# Reading antibody mutations against YgaV

The target, the putative bacterial HTH-type transcriptional regulator YgaV: MDTLNATRALGALSQESRLEAFRMLVQAGPEGMAAGEVARALGVPHNTMSSHLGILANAGLVGSRREGRSIIYTPDFAGIRALLSFLMEDCCQGRPEDCAPVLDRVLQGCCAGPARAGATADPAQTAQPADSVGNRRTTP

The starting antibody Fv: VH: QITLKESGPTLVKPTQTLTLTCTFSGFSLSTPVIGVSWIRQPPGKALEWLALIILIFIQINNPSLKSRLTVTKDTSKNQVVLTMTNMDPVDTATYYCARFDVYVGFDYWGQGTLVTVSS VL: DIQMTQSPSSLSTSVGDRVTITCRASQGVDDGLAWYQQKPGKAPKLLIYEASKLQSGVASRFSGSGSGTDFTFTISSLQPEDVATYFCQQNEYGNRTFGQGTKLEIK

Structure prediction before any mutation:
């Protein structure tokens, strides 16, 4: 990731509704949310939210998939990692051990355990079947 | 089977902080489109939405009360906690917690708890 | 802030009559409008969501219509157990405002 793309990504996050929508999608994980679901949760008009999600997608921070007639938005973890890596690039004069304590504090208590020790299965959110049991409505 | 119940003090002095707990059962906050909200009703007046907590740490507060409200959750106890600072006699109301569904709205409500703010 | 204005503020009518309550939003809320019933000393009960959809377990005599700014709630034939205060509520914007309520009584 270069400075231009990093500036575009930060610009996409620099609006309150877009930042909250992005955070919702990160917490929803790979299952994602339809634009209407994000809009209703945040209390933002649907057309405005669709525009915000488009801006986040163009910045490489969210992806989407089609499910029937609905578009489901998901976090783009590859894009998120690229942005964070760019921001931390050359941290501590190229000595990662000087930055590790800061990164460890940020990740401490994160909802998805930091280490997949043994490189095994999904975080707890991937294993939760909440959408399969919880809601009689799935369309935006 | 879905239930919510409010608990906490019923009398608070002006300037004190109110802490109310909503204990719920029959649903989970791990579902992205399901949340818990706090809503209050002053005696004889309209309902006023206070806050929503949805997902793990997304909370949305009523803008007019935003600086006074915090909503947190304890998923291990199926609890959501409202904290409201600097209480005033005008905050006297019945406080409800309710389940929020993004498609439907506030579909299940607790019985409410009356909180009186007076000296 | 979206203001929700209900009309009338109170209504007294007879069992079997058709009841109509209106709700006006200060700006468009599309179909993001719900209707609640509240009996004295009780929590509100959701009756109608998305302007016109009947909540599960709610009697079919209750209905809703409208979109945008003008909404109508109807009880086709009033029953004694329908004595309550009725509220509209917009769910399209973040502050999720409620109407001031309409108190319904039987003559």
């Amino acid at each position: 990731m270069d400075t231009l793309n990093a500036t575009r990504a930060l610009g996409a996050l620099s609006q309150e509704s877009r930042l909250e929508a992005f955070r919702m999608l990160v917490q929803a994980g790979p299952e994602g949310m339809a634009a209407g679901e994000v809009a209703r949760a945040l209390g933002v008009p649907h057309n405005t939210m669709s525009s915000h999600l488009g801006i986040l997608a163009n910045a490489g921070l969210v992806g989407s998939r089609r499910e029937g007639r609905s578009i489901i938005y998901t976090p783009d973890f590859a894009g998120i990692r690229a942005l964070l890596s760019f921001l931390m690039e050359d941290c501590c004069q190229g000595r990662p051990e000087d930055c590790a304590p800061v990164l460890d504090r940020v990740l401490q208590g994160c909802c998805a355990g930091p280490a997949r020790a043994g490189a095994t299965a999904d975080p707890a959110q991937t294993a939760q079947p909440a959408d399969s049991v919880g809601n009689r409505r799935t369309t935006p | 089977q879905i239930t919510l119940k409010e608990s906490g003090p019923t009398l608070v002095k002006p300037t004190q902080t109110l802490t109310l707990t909503c204990t719920f059962s029959g649903f989970s906050l791990s579902t992205p489109v399901i949340g818990v909200s706090w809503i209050r009703q002053p005696p004889g007046k309209a309902l006023e939405w206070l806050a929503l907590i949805i997902l793990i740490f997304i909370q949305i507060n009523n803008p007019s009360l935003k600086s006074r409200l915090t909503v947190t959750k304890d998923t291990s106890k199926n609890q959501v906690v409202l904290t409201m600072t600097n209480m005033d006699p005008v905050d006297t109301a019945t406080y409800y917690c309710a389940r929020f569904d993004v498609y439907v709205g506030f579909d299940y409500w607790g019985q409410g708890t009356l909180v009186t703010v007076s000296s | 802030d979206i203001q929700m204005t209900q009309s009338p503020s109170s209504l007294s009518t007879s069992v079997g009559d058709r009841v109509t309550i209106t709700c006006r939003a200060s700006q468009g809320v599309d179909d993001g409008l719900a209707w609640y019933q509240q009996k004295p000393g009780k929590a509100p009960k959701l009756l109608i969501y998305e302007a016109s959809k009947l909540q599960s377990g709610v009697a079919s005599r209750f209905s809703g219509s409208g979109s945008g700014t003008d909404f109508t709630f109807t009880i086709s034939s009033l029953q004694p157990e329908d004595v309550a205060t009725y509220f509209c509520q917009q769910n399209e914007y973040g502050n999720r405002t409620f109407g001031q309520g309409t108190k319904l009584e039987i003559k």

The site on YgaV includes helical residues from Glu16 to Ala28 and Glu37 to Leu42, plus loop residues Met33 and Gly43 to Pro45. Antibody residues are marked VH or VL and numbered sequentially along each chain. All structures and binding changes here are computed predictions, not observations. Each variant is compared with the incumbent, the best design so far.

## Variant 1

Problem: The starting design cannot be placed reliably on YgaV, so its contacts are unknown. What do VL Gly94Ser and Arg96His, in CDR-L3, do?

Solution: The variant is less likely to bind, by the model, and is dropped. Its placement is also uncertain, leaving no structural explanation.

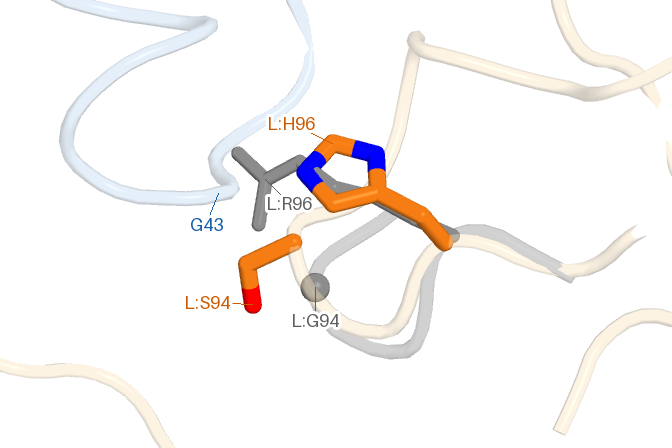
VL Gly94Ser and Arg96His are overlaid near target Gly43, with old side chains gray, new ones orange and target residues blue. Only one of the repeated predictions is pictured each time, with dashes for its possible hydrogen bonds; the description keeps to bonds found in a majority of the models.

## Variant 2

Problem: VH Val33Lys in CDR-H1 and VH Val102Tyr in CDR-H3 replace two valines with no known partners. How do the larger residues fare?

Solution: Together they are predicted to destabilize the complex. No trustworthy pose shows why, and the start remains the incumbent.

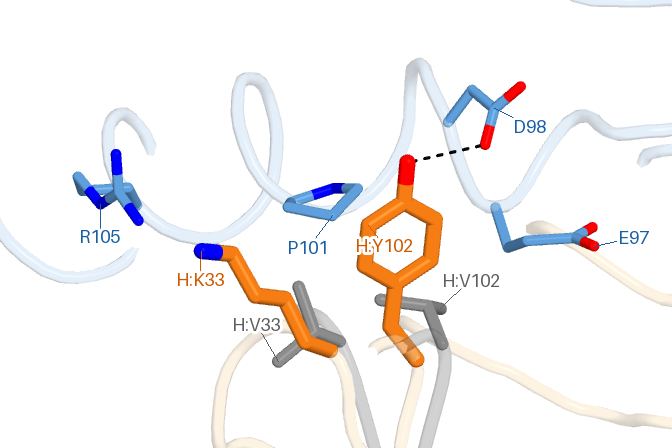
VH Val33Lys and Val102Tyr are overlaid near target Glu97, Asp98, Pro101 and Arg105.

## Variant 3

Problem: What happens with VH Val102Tyr alone?

Solution: The model again makes binding less likely, so the valine stays. Tyrosine is unfavorable by itself here, though the unresolved pose offers no reason.

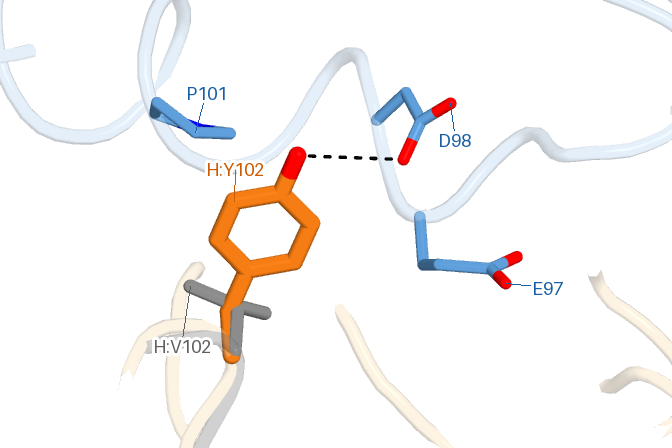
VH Val102Tyr is overlaid near target Glu97, Asp98 and Pro101.

## Variant 4

Problem: VH Phe57Asn exchanges a CDR-H2 aromatic ring, its contacts unknown, for a small amide. What follows?

Solution: The mutation is predicted to stabilize the complex greatly, and this variant becomes the incumbent. A defined pose emerges, with VH Asn57 hydrogen-bonding to target Gln27 through both backbone and side chain. The two amides probably pair in a way that phenylalanine cannot.

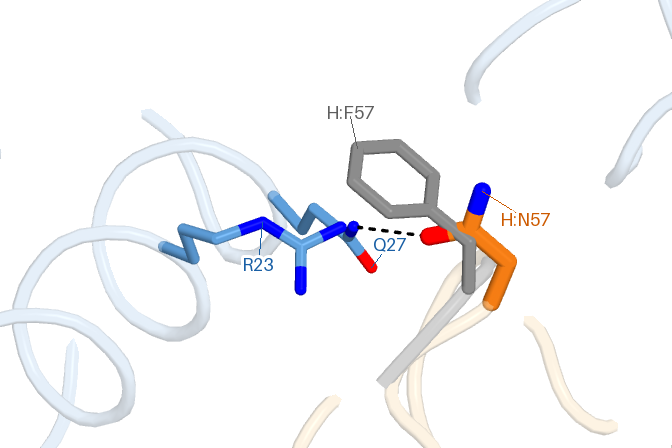
VH Phe57Asn is overlaid near target Arg23 and Gln27.

## Variant 5

Problem: In CDR-H2, VH Leu52 grazes target Ala41, while VH Ile58 rests against target Arg23, Met24 and Gln27. What comes of the isomer swaps VH Leu52Ile and Ile58Leu?

Solution: Binding is far less likely, by the model, and neither is kept. VH Ile52 has no persistent contact, and VH Leu58 reaches only Met24. The pose shifts, costing a VH Asn57 hydrogen bond to Gln27 and VH Val102's packing against target Arg40. Branching appears to matter, but this pair cannot show where.

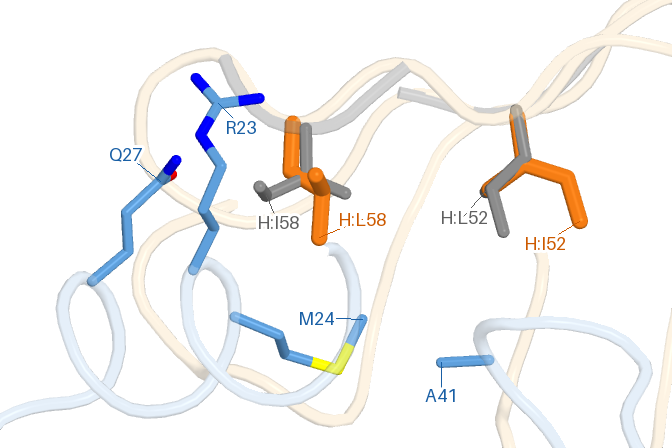
VH Leu52Ile and Ile58Leu appear with target Arg23, Met24, Gln27 and Ala41.

## Variant 6

Problem: VH Val33 lies against target Glu37, and VL Arg96 hydrogen-bonds to the target backbone at Arg40 and Ala41. What do VH Val33Lys and VL Arg96Asp do?

Solution: They are predicted to destabilize the complex severely and are discarded. No reliable pose remains. Aspartate cannot donate hydrogen bonds to backbone carbonyls as arginine does, and lysine may fit poorly despite the nearby glutamate. Either could be responsible.

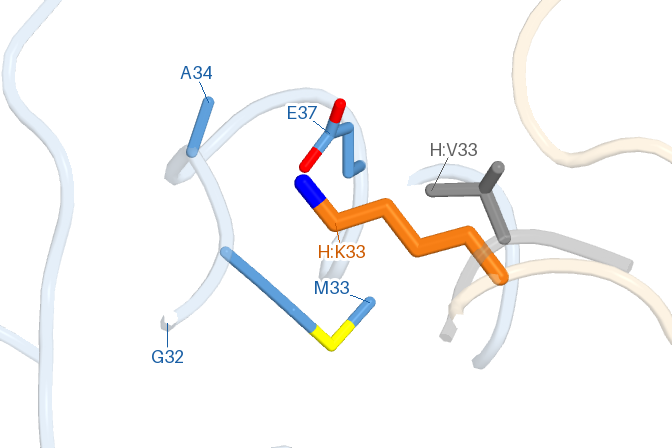
VH Val33Lys is overlaid near target Gly32, Met33, Ala34 and Glu37.

## Variant 7

Problem: VH Thr31 in CDR-H1 has no lasting target contact. VH Ile56 in CDR-H2 packs against target Gln27 and hydrogen-bonds to it through its backbone. How do VH Thr31Ser and Ile56Lys fare?

Solution: This variant is more likely to bind, by the model, and both mutations carry forward. VH Ser31 brushes target Arg116. VH Lys56 keeps the backbone bond and trades the packing for a hydrogen bond to the backbone of target Gly109. Lysine's reach may help, although neither mutation is tested alone.

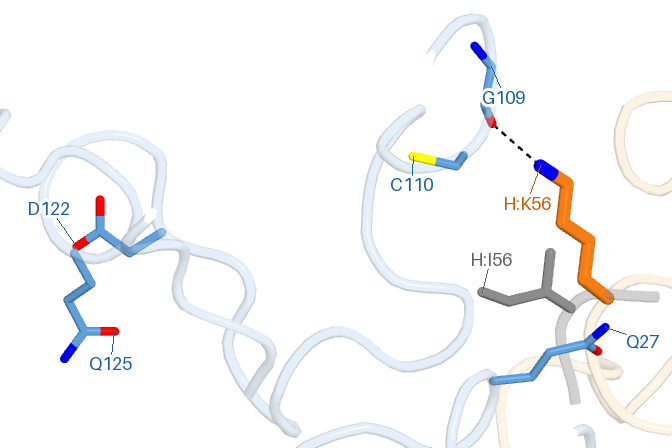
VH Ile56Lys appears with target Gln27, Gly109, Cys110, Asp122 and Gln125.

## Variant 8

Problem: VH Asn57 holds target Gln27 by backbone and side-chain hydrogen bonds. What is the effect of VH Asn57Tyr?

Solution: A large destabilization is predicted, so asparagine stays. VH Tyr57 leans on Gln27 without either bond. As with the original phenylalanine, a bulky ring seems ill suited to this polar partner.

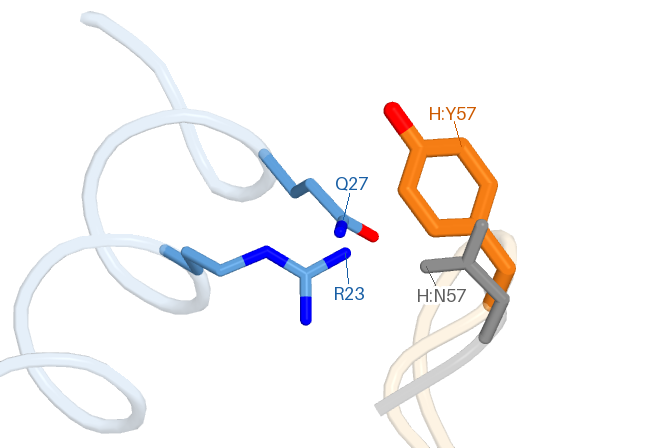
VH Asn57Tyr appears with target Arg23 and Gln27.

## Variant 9

Problem: VH Ile60 in CDR-H2 touches target Leu42, and VL Gly94 shares a backbone-to-backbone hydrogen bond with target Gly43. What do VH Ile60Val and VL Gly94Arg change?

Solution: The pair is predicted to stabilize the complex and joins the incumbent. Both contacts survive, while VL Arg94 adds a salt bridge to target Glu20 and a hydrogen bond to the Leu42 backbone. Elsewhere, VL Glu50 loses its salt bridge to target Arg40, and VL Glu92 its bond to the backbone of target His46. The gains plausibly outweigh these losses, but the two mutations' contributions are not separated.

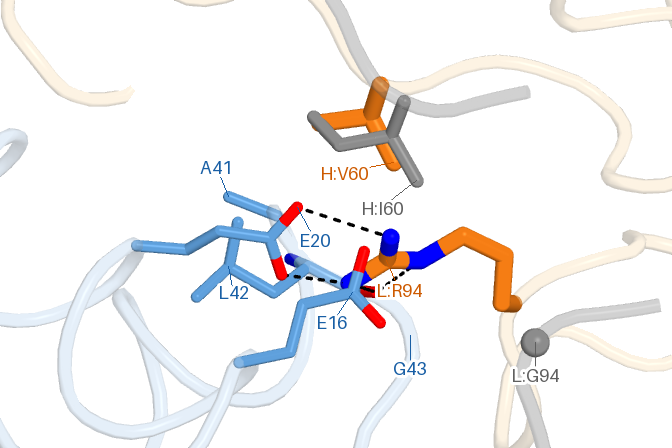
VH Ile60Val and VL Gly94Arg appear with target Glu16, Glu20, Ala41, Leu42 and Gly43.

## Variant 10

Problem: VH Leu52 now sits against target Ala41. How does VH Leu52Tyr compare?

Solution: By the model, it is less likely to bind, and leucine is retained. VH Tyr52 keeps the packing and hydrogen-bonds to the Ala41 backbone, but VH Val60 parts from target Leu42. The ring may disturb neighboring hydrophobic contact more than its new bond repays.

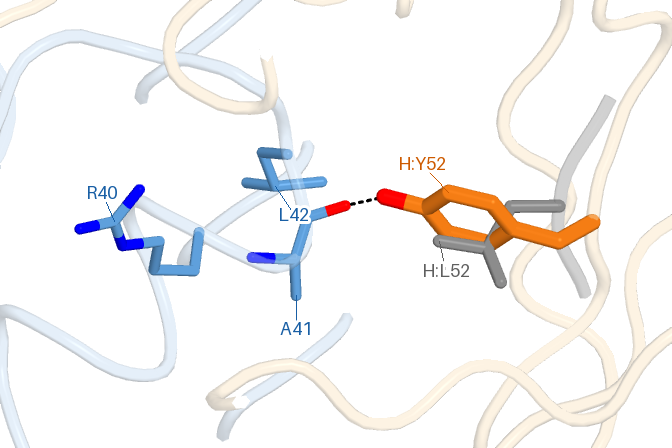
VH Leu52Tyr appears with target Arg40, Ala41 and Leu42.

## Variant 11

Problem: VH Ile58 spans target Arg23, Met24 and Gln27. What does VH Ile58Leu do on its own?

Solution: It is predicted to destabilize the complex and is set aside. As in variant 5, leucine contacts only Met24, suggesting that isoleucine's branch near the backbone fits this helix face better.

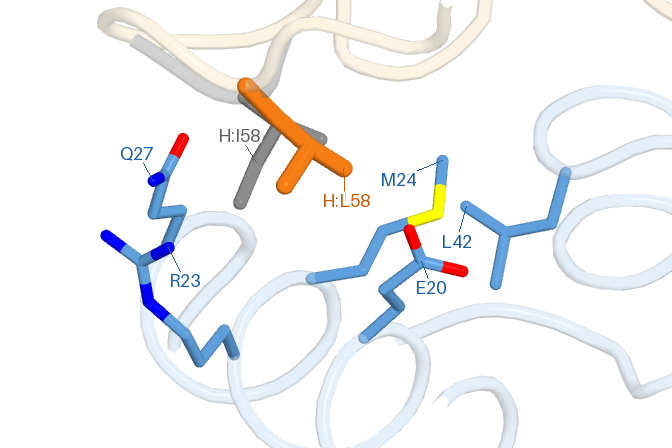
VH Ile58Leu appears with target Glu20, Arg23, Met24, Gln27 and Leu42.

## Variant 12

Problem: VL Glu92 in CDR-L3 forms a salt bridge with target Arg40, pairs backbones with target Val44 and touches target Pro45. What follows from VL Glu92Tyr?

Solution: Predicted binding is essentially unchanged, and the incumbent stands. VL Tyr92 keeps only the Pro45 contact, and VH Leu52 leaves target Ala41. However, VL Glu50 regains its bridge to Arg40, VH Phe100 meets Ala41, and VH Pro32 meets target Glu31. These exchanges may roughly cancel.

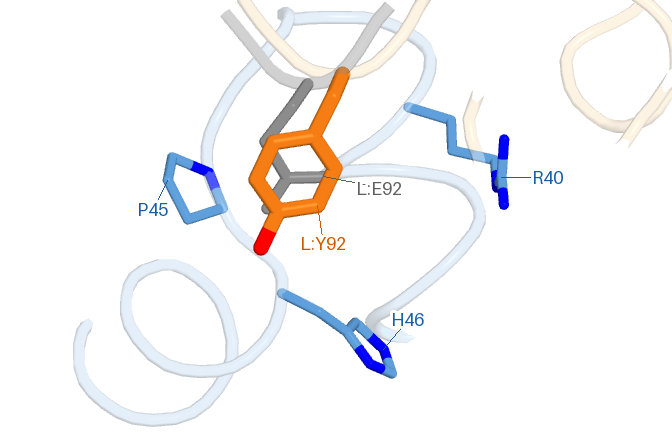
VL Glu92Tyr appears with target Arg40, Pro45 and His46.

## Variant 13

Problem: VH Val60 contacts target Leu42. What does the longer side chain of VH Val60Met do?

Solution: The model rates binding as less likely, so valine remains. VH Met60 reaches both Ala41 and Leu42 on the target, but the pose moves and VH Leu52 loses Ala41. Methionine may crowd a space that accommodates valine or isoleucine.

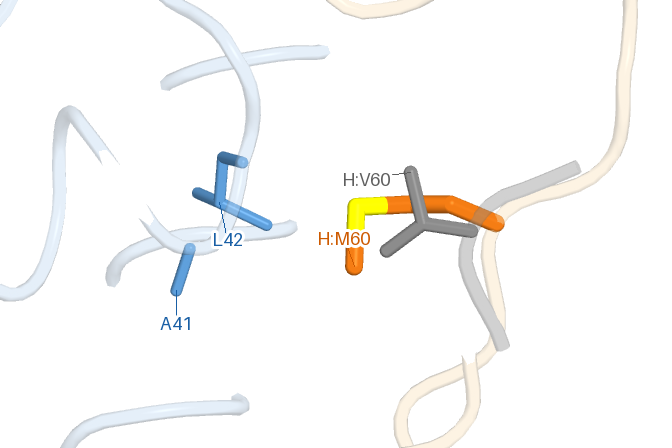
VH Val60Met is overlaid near target Ala41 and Leu42.

## Variant 14

Problem: VH Ser30 in CDR-H1 has no consistent target partner, while VL Asp31 in CDR-L1 forms a salt bridge with target Arg40. How do VH Ser30Thr and VL Asp31Asn fare?

Solution: The variant is about as likely to bind, by the model, and is not adopted. VH Thr30 still lacks a partner, and VL Asn31 hydrogen-bonds to Arg40. A neutral bond may suffice because VL Glu92 also offers that arginine a negative charge.

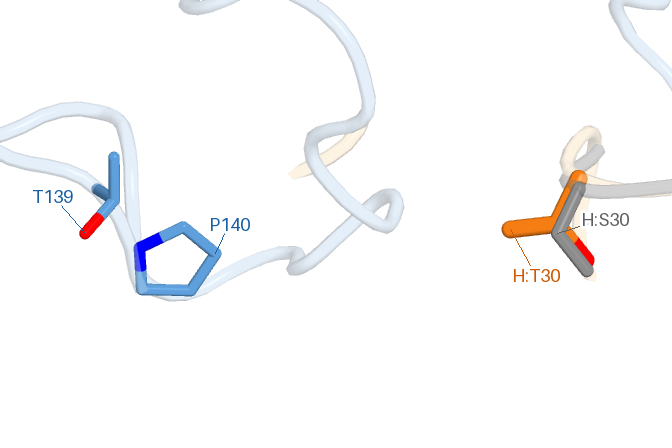
VH Ser30Thr appears with target Thr139 and Pro140.

## What YgaV wants from a binder

The best design is variant 9, which is far more likely to bind than the start, by the model. It carries VH Thr31Ser, Ile56Lys, Phe57Asn and Ile60Val, with VL Gly94Arg.

Its sequence: VH: QITLKESGPTLVKPTQTLTLTCTFSGFSLSSPVIGVSWIRQPPGKALEWLALIILKNIQVNNPSLKSRLTVTKDTSKNQVVLTMTNMDPVDTATYYCARFDVYVGFDYWGQGTLVTVSS VL: DIQMTQSPSSLSTSVGDRVTITCRASQGVDDGLAWYQQKPGKAPKLLIYEASKLQSGVASRFSGSGSGTDFTFTISSLQPEDVATYFCQQNEYRNRTFGQGTKLEIK

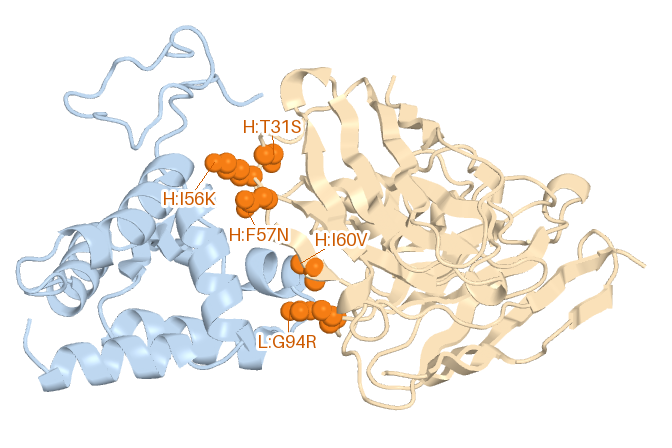
The whole final complex shows the target in pale blue, the binder in pale orange and side chains differing from the start as orange spheres.

Around target Met24 and Gln27, the predictions favor a small amide at VH 57, the clearest single effect, beside isoleucine at VH 58. VH Leu55 and the backbone of VH Lys56 add support. Against target Ala41 and Leu42, they favor modest aliphatic residues, leucine at VH 52 and valine at VH 60. Nearby, VH Val33, Phe100, Val102 and Tyr103 cover the helix bearing target Glu37 and Arg40.

The favored design has arginines at VL 94 and 96 that hydrogen-bond to the target backbone from Arg40 to Leu42, the former also pairing with target Glu20. Acidic residues at VL 31 and 92 engage Arg40, although either charge alone appears dispensable.

The predictions argue against aromatic rings at VH 57, tyrosine at VH 52 or 102, leucine at VH 58 and methionine at VH 60. Replacing VL Arg96 or placing lysine at VH 33 is also suspect, though tested only alongside other mutations. Overall, they favor side chains that add contacts while preserving the packing around them.